# Nanobody substitutions against a DUF3630 domain-containing protein

## The starting interface

The starting design was a nanobody (VHH) set against a helix of a DUF3630 domain-containing protein from Gammaproteobacteria. Nothing was measured: all structures and effects on binding were computed predictions.

Target sequence: MSTNSYSFKINSTVAKAHKQLNIESINPNIDWDSFLSFSQWLIDIIDGHFISHDLGADLHRVSFEFEETRLVLTFEENSDSVWIELDNNADIDVLTFICQLLKSYE

Starting nanobody: EVQLVESGGGLVQAGGSLRLSCAASGSISSNNYMGWYRQAPGKQRVVVASISTDGNAFYSNSVKGRFTISRDNAKNTVYLQMNSLKPEDTAVYYCWLLLDDYTMYWGQGTQVTVSS

Folding the sequences together gives this model.
């Protein structure tokens, strides 16, 4: 179990074209190597279920489940961007709830 | 501009029930989310429940099975039926509204106190 804790800000605007939640101002700062620990911590605080992670060329993806819906938490190395998105064409309503849940920890 | 007006809080014995209401007025997009969060003394603010205009509802684990969120879209009003109340449900309950341009509003809160 990770002993780290983080602070962050959730972008209050969900980008409709991409149906994603941006996680900004993460402190302490994370990078490619620490993204997995951050992801496990974040998923744990929302009572999600970690599934797996995948290392691409520029993308580090962590798959998880929340209330029987599959989601992906992604780190993009070139921009240091972090976001949560739906794994498929699932209903965006679960992302809205996760947004409100995460804002409880800002 | 949008206003949220909460009502329905109060004092109740453990095992009892309360129903909260929150009416939204102003420039409200036809697609939106309404919900509740709560803050107990000395604790962080936490989400309780949300509901979309399509009626899709989500609940925090601490209230699942005991609380029911519902809404009346014609009135832009959200309700929280709170059953089997426990002392740990004691908190200020805040209504919130999220519009389709992602602007968020919240109310001033209503106190719920559950005595043992």
């Amino acid at each position: 179990m990770s002993t780290n804790s983080y602070s962050f800000k959730i972008n209050s605007t969900v980008a409709k074209a991409h149906k994603q939640l941006n996680i900004e101002s993460i402190n302490p700062n994370i990078d490619w190597d620490s993204f997995l620990s951050f992801s496990q911590w974040l998923i744990d605080i929302i009572d999600g279920h970690f599934i797996s992670h995948d290392l691409g060329a520029d993308l580090h993806r962590v798959s998880f489940e929340f209330e029987e819906t599959r989601l992906v938490l992604t780190f993009e190395e070139n921009s240091d961007s972090v976001w949560i998105e739906l794994d498929n064409n699932a209903d965006i309503d679960v992302l809205t709830f996760i947004c409100q849940l995460l804002k409880s920890y800002e | 501009e949008v206003q949220l007006v909460e009502s329905g809080g109060g004092l109740v014995q453990a095992g009892g029930s309360l129903r909260l209401s929150c009416a939204a007025s102003g420039s409200i997009s036809s697609n939106n989310y309404m919900g509740w969060y709560r803050q107990a003394p000395g604790k962080q603010r936490v989400v309780v429940a949300s509901i979309s205009t399509d009626g899709n509802a989500f609940y925090s684990n601490s209230v699942k099975g005991r609380f029911t969120i519902s809404r009346d879209n014609a009135k832009n009003t959200v309700y929280l039926q709170m059953n089997s109340l426990k002392p740990e449900d004691t908190a200020v309950y805040y209504c919130w509204l999220l519009l389709d341009d992602y602007t968020m509003y919240w109310g001033q809160g209503t106190q719920v106190t559950v005595s043992s």

Numbering is sequential along each chain, not by an antibody scheme. Binder Y33 in CDR1 and S52 and N56 in CDR2 hydrogen-bonded to target D93. Further along the helix, binder F58 lay against target V94 and F97, and framework V47 against target F97, Q100 and L101. CDR3 reached target Q100 and the stretch around K16, while framework K64 formed a salt bridge with target E67.

Each round altered the parent sequence, meaning the best nanobody so far.

## The CDR2 and CDR3 loops

Round 1 introduced A57P in CDR2, which was predicted to be severely damaging. A57 had no stable target contact, yet the variant could not be placed reliably. Proline may have distorted the backbone between the contacting binder residues N56 and F58.

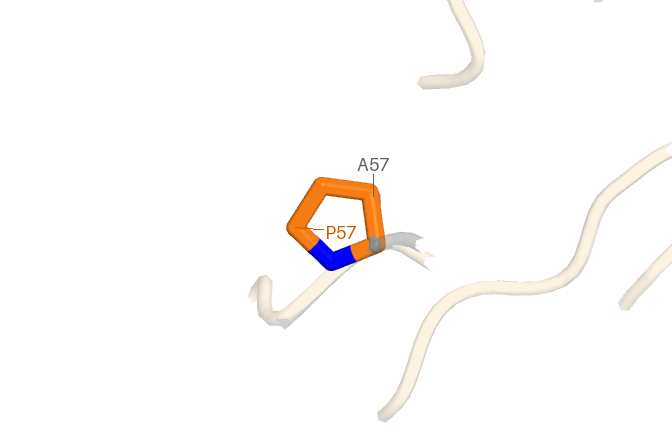
A57P overlaid on the parent's pose, with the old side chain gray and the new one orange; target residues, blue in these close-ups, are too distant to appear. These views use one predicted model apiece and draw its polar contacts as dashes; the text goes by what most predictions agree on, which may be fewer bonds.

In round 2, S52I and F58P in CDR2, with D100N in CDR3, scored far below the parent sequence and gave no dependable complex. The set removed the hydroxyl that bonded to target D93 and the ring that covered target V94 and F97. Binder D100 had bonded to target K16 through its backbone, which asparagine could in principle also do. No single substitution could be blamed.

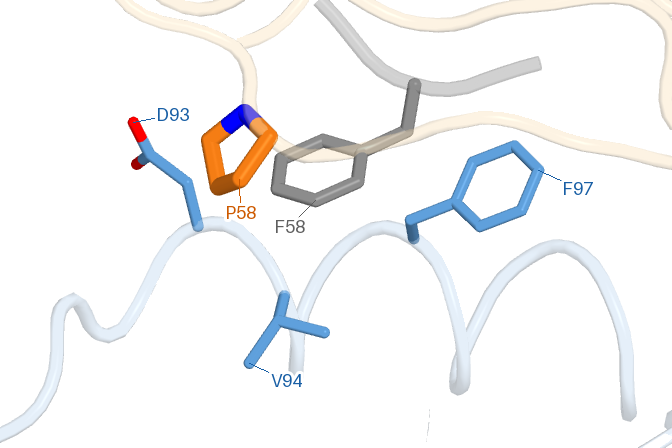
F58P overlaid on the parent's pose, beside target D93, V94 and F97.

With Y102V in CDR3, round 3 increased predicted affinity, and the variant became the parent sequence. The tyrosine had rested against target T13, V14 and K16, whereas valine only grazed T13. Binder M104 also drew away from target Q100. These lost contacts did not explain the gain.

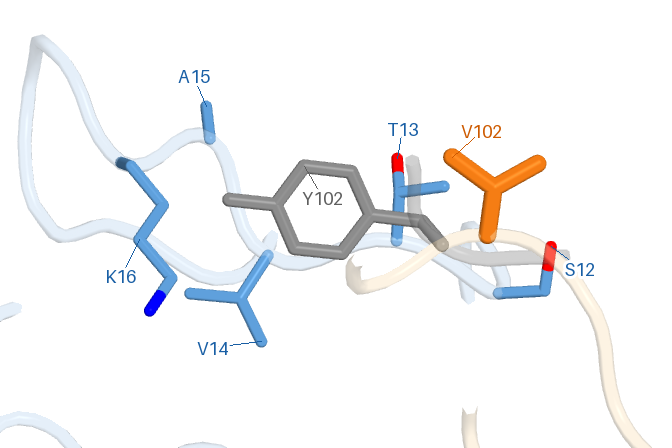
Y102V beside target T13, V14 and K16.

## Around target D93 and F97

Round 4 tested Y33M in CDR1, which was predicted to diminish binding. Methionine still lay against target D93 and T96 but could not replace the tyrosine's hydrogen bond to D93. Binder N56 lost its bond to that aspartate too, and binder D54 moved near it, bringing like charges together. Hydrogen bonds from framework Q44 and V47 to target S104 also disappeared.

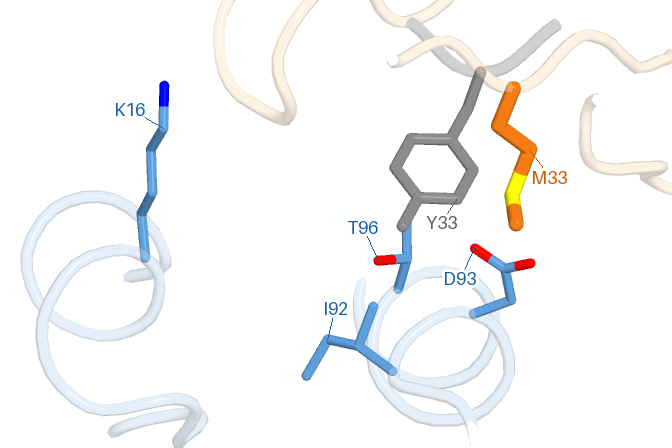
Y33M beside target D93 and T96.

Y33F, in round 5, underperformed the parent sequence in silico. The ring stayed against target D93 and T96, and binder S50 and N61 gained contacts with target F97 and D47, respectively. Since phenylalanine lacks only the hydroxyl, the bond to D93 appeared to matter in this background.

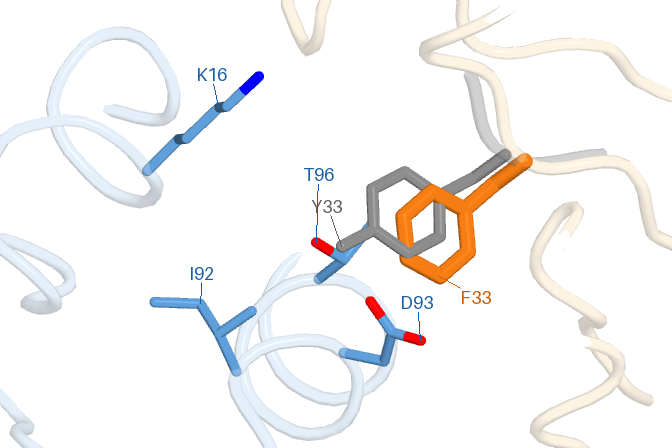
Y33F beside target D93 and T96.

In round 6, F58I in CDR2 was predicted to be tolerated, leaving the parent sequence unchanged. Isoleucine retained contact with target D93, V94 and F97, though not with E67, which the ring had reached. Binder S52 lost its bond to target D93, and framework contacts shifted around target S104 and Y105. An aliphatic side chain could apparently cover this hydrophobic patch adequately.

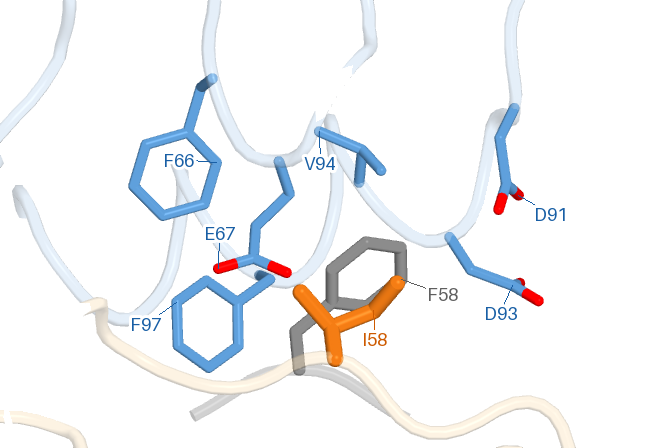
F58I beside target E67, D93, V94 and F97.

Predicted affinity decreased sharply with Y33S in round 7, and no credible binding arrangement emerged. Serine has a hydroxyl, but it was probably too short either to reach target D93 or to fill the space against T96.

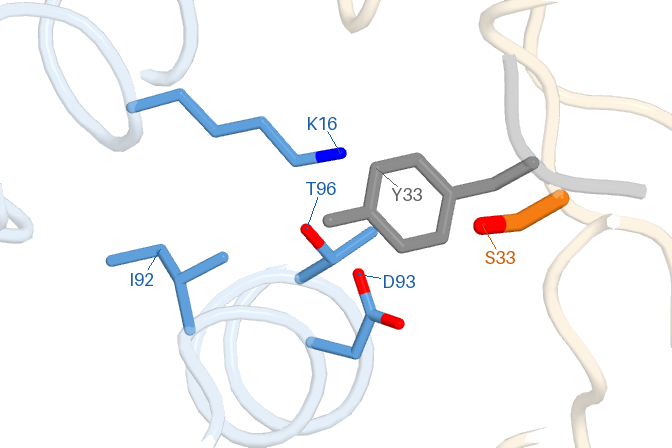
Y33S beside target D93 and T96.

## CDR2 and the CDR3 edge

Round 8 combined S52R and Y59F in CDR2 with M104Y in CDR3 and scored far below the parent sequence. The variant's placement was uncertain. Binder Y59 and M104 had been marginal contacts, whereas S52 had bonded directly to target D93. Arginine may have been too large there despite its complementary charge, although it was not tested alone.

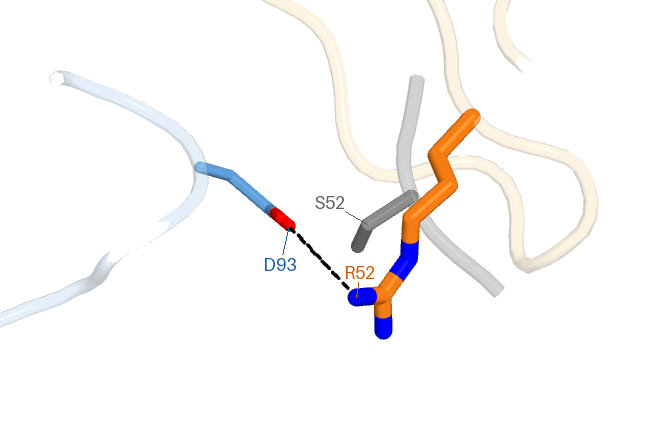
S52R beside target D93.

The round 9 set, S52N, V102Y and M104N, was predicted to diminish binding greatly, again without a trustworthy complex. The two CDR3 residues had only brushed target T13 and Q100. Every set that replaced S52 fared badly, consistent with a need for a small hydrogen-bond donor beside target D93, but accompanying substitutions left this unproven.

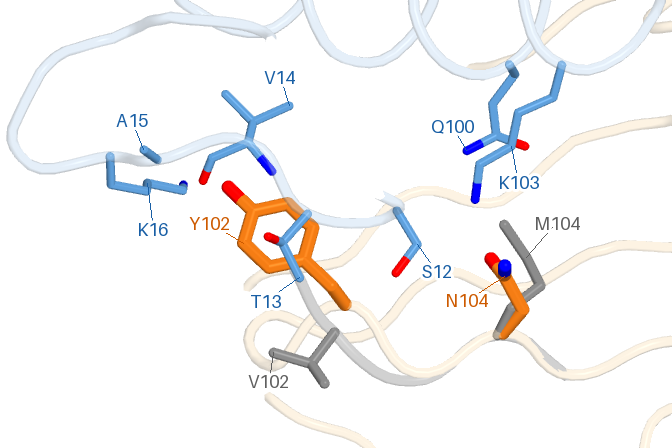
V102Y and M104N overlaid on the parent's pose, near target T13, V14, K16 and Q100.

L98T in CDR3 left predicted affinity about level in round 10 and was not retained. Leucine had lightly touched target T96 and Q100, and threonine skimmed only T96. Binder D101 gained a hydrogen bond to target S12 and a salt bridge with K19, without net benefit, perhaps because exposed polar contacts compete with water.

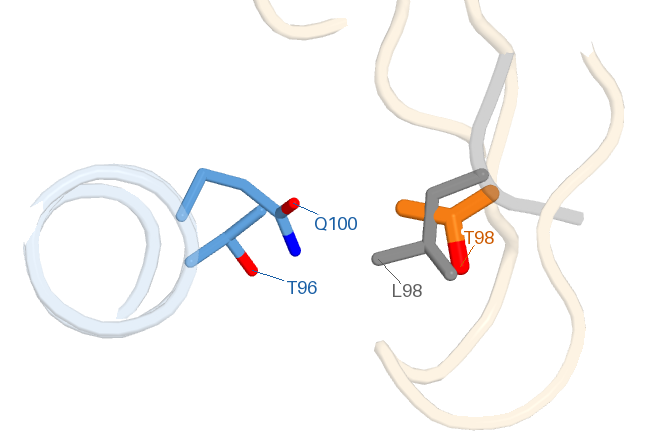
L98T beside target T96 and Q100.

Round 11 made D101Y, also in CDR3, which scored alongside the parent sequence and did not replace it. The tyrosine settled against target I92, exchanging the aspartate's faint contacts around target S12 to K16 for a hydrophobic one. Binder N61 gained a bond to target D47, while binder Q44 lost one to target S104. The exchanges seemed to balance.

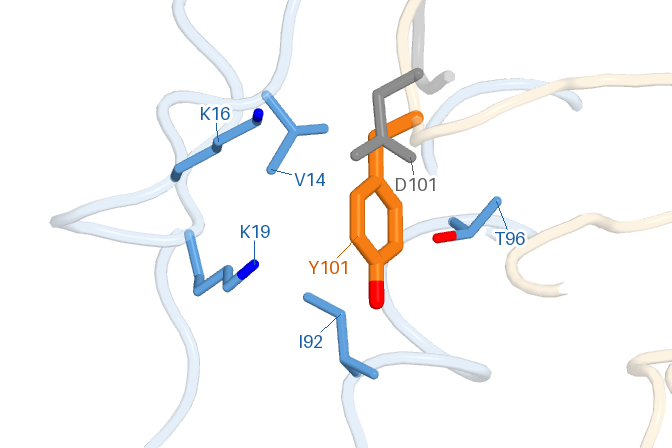
D101Y near target V14, K16 and I92.

## The hydrophobic patch and its acidic rim

In round 12, F58Q was predicted to be damaging. Glutamine still met target V94 and F97 but lost the ring's contacts with E67 and D93, and binder N56 sat less closely against target D93. Given that isoleucine was tolerated, a polar amide was probably a poor cover for this nonpolar surface.

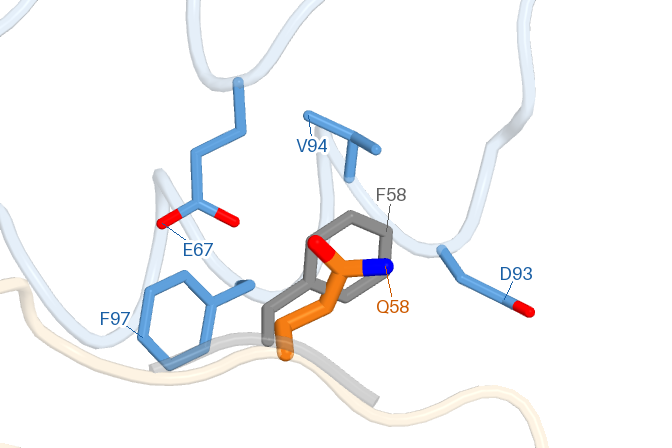
F58Q beside target E67, D93, V94 and F97.

N31D in CDR1, F58S and D101R together underperformed badly in silico in round 13, with no well-defined complex. Binder N31 and D101 had been peripheral, both near target K16. Stripping the hydrophobic cover from target V94 and F97 was a plausible cause, though the charge changes could have contributed.

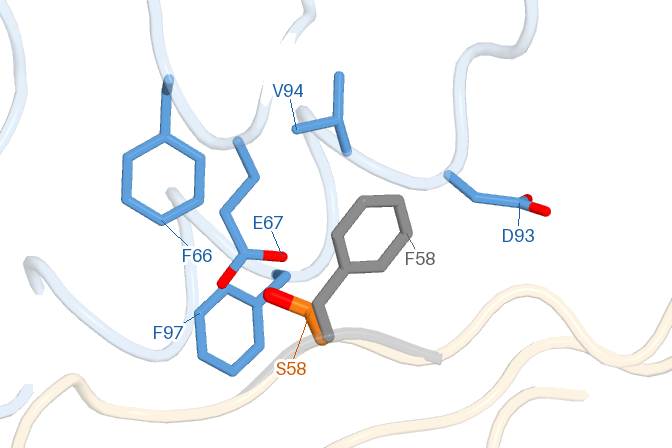
F58S overlaid on the parent's pose, beside target E67, D93, V94 and F97.

Round 14 altered CDR2 with S50G, N56D and Y59N, and predicted affinity decreased steeply. The model could not settle on a binding mode. Binder S50 and Y59 had only grazed target F97, but N56 had bonded to target D91 and D93. An aspartate would lose the donor group and face two like charges, a likely liability that this set did not isolate.

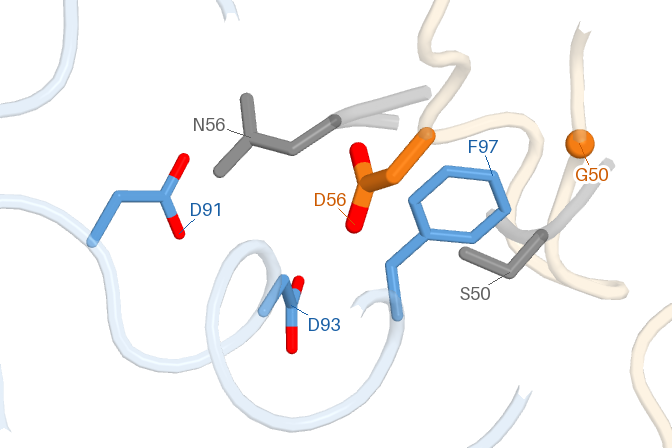
N56D and S50G near target D91, D93 and F97.

In round 15, N56R, V102Y and M104E were predicted to boost binding and were carried forward. Arginine replaced the asparagine's hydrogen bonds to target D91 and D93 with a salt bridge to D91. Neither new CDR3 residue held a stable contact. Binder S50 now lay against target F97 and bonded to Q100, while binder S52 lost its bond to target D93. Charge complementarity at position 56 was an attractive explanation, but the credit belonged to the set.

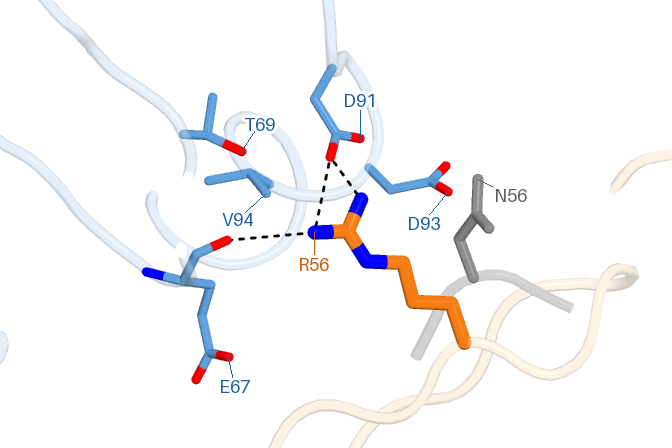
N56R beside target E67, T69, D91 and D93.

Round 16 applied Y33M to this new parent sequence; it was predicted to be advantageous and was retained. As in round 4, methionine kept contact with target D93 and T96 without the hydrogen bond. This time, however, binder S52 regained its bond to D93, binder R56 added one to target T69, and binder Q44 lay against target S104. The reversal suggested that the rearranged CDR2 contacts had made the tyrosine hydroxyl dispensable.

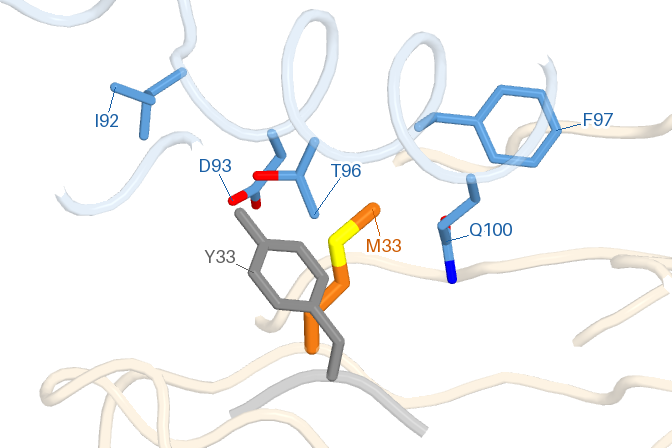
Y33M beside target D93, T96 and Q100.

## The final complex

The round 16 design was the best overall, scoring far above the start with a confidently modelled interface. It carried Y33M, N56R and M104E, position 102 having returned to tyrosine.

Final nanobody: EVQLVESGGGLVQAGGSLRLSCAASGSISSNNMMGWYRQAPGKQRVVVASISTDGRAFYSNSVKGRFTISRDNAKNTVYLQMNSLKPEDTAVYYCWLLLDDYTEYWGQGTQVTVSS

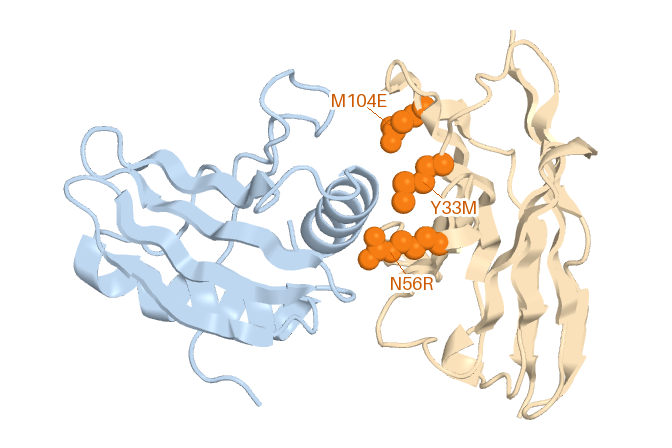
The final complex, with the target pale blue, the binder pale orange and side chains that differ from the start shown as orange spheres.

## What the target favored

The predictions favored a binder that covered the target helix from D93 to S104 and complemented the acidic residues beside it. Binder V47 and a bulky hydrophobe at 58, phenylalanine or isoleucine, covered the surface formed by target V94, F97 and L101. Binder Y37, S50 and W96 surrounded target Q100. On the acidic rim, the best design placed a small donor, S52, at target D93, R56 at target D91, and K64 at target D47 and E67.

Binder position 33 needed enough bulk to meet target D93 and T96. Tyrosine was preferred in the earlier background, and methionine once the set containing N56R was present. CDR3 positions 98, 101 and 102 were more permissive, and extra contacts there did not bring predicted gains.

The predictions disfavored proline at 57, serine at 33 and glutamine at 58. Less certainly, because they appeared only in combinations, they also argued against larger residues at 52, serine or proline at 58, and a negative charge at 56.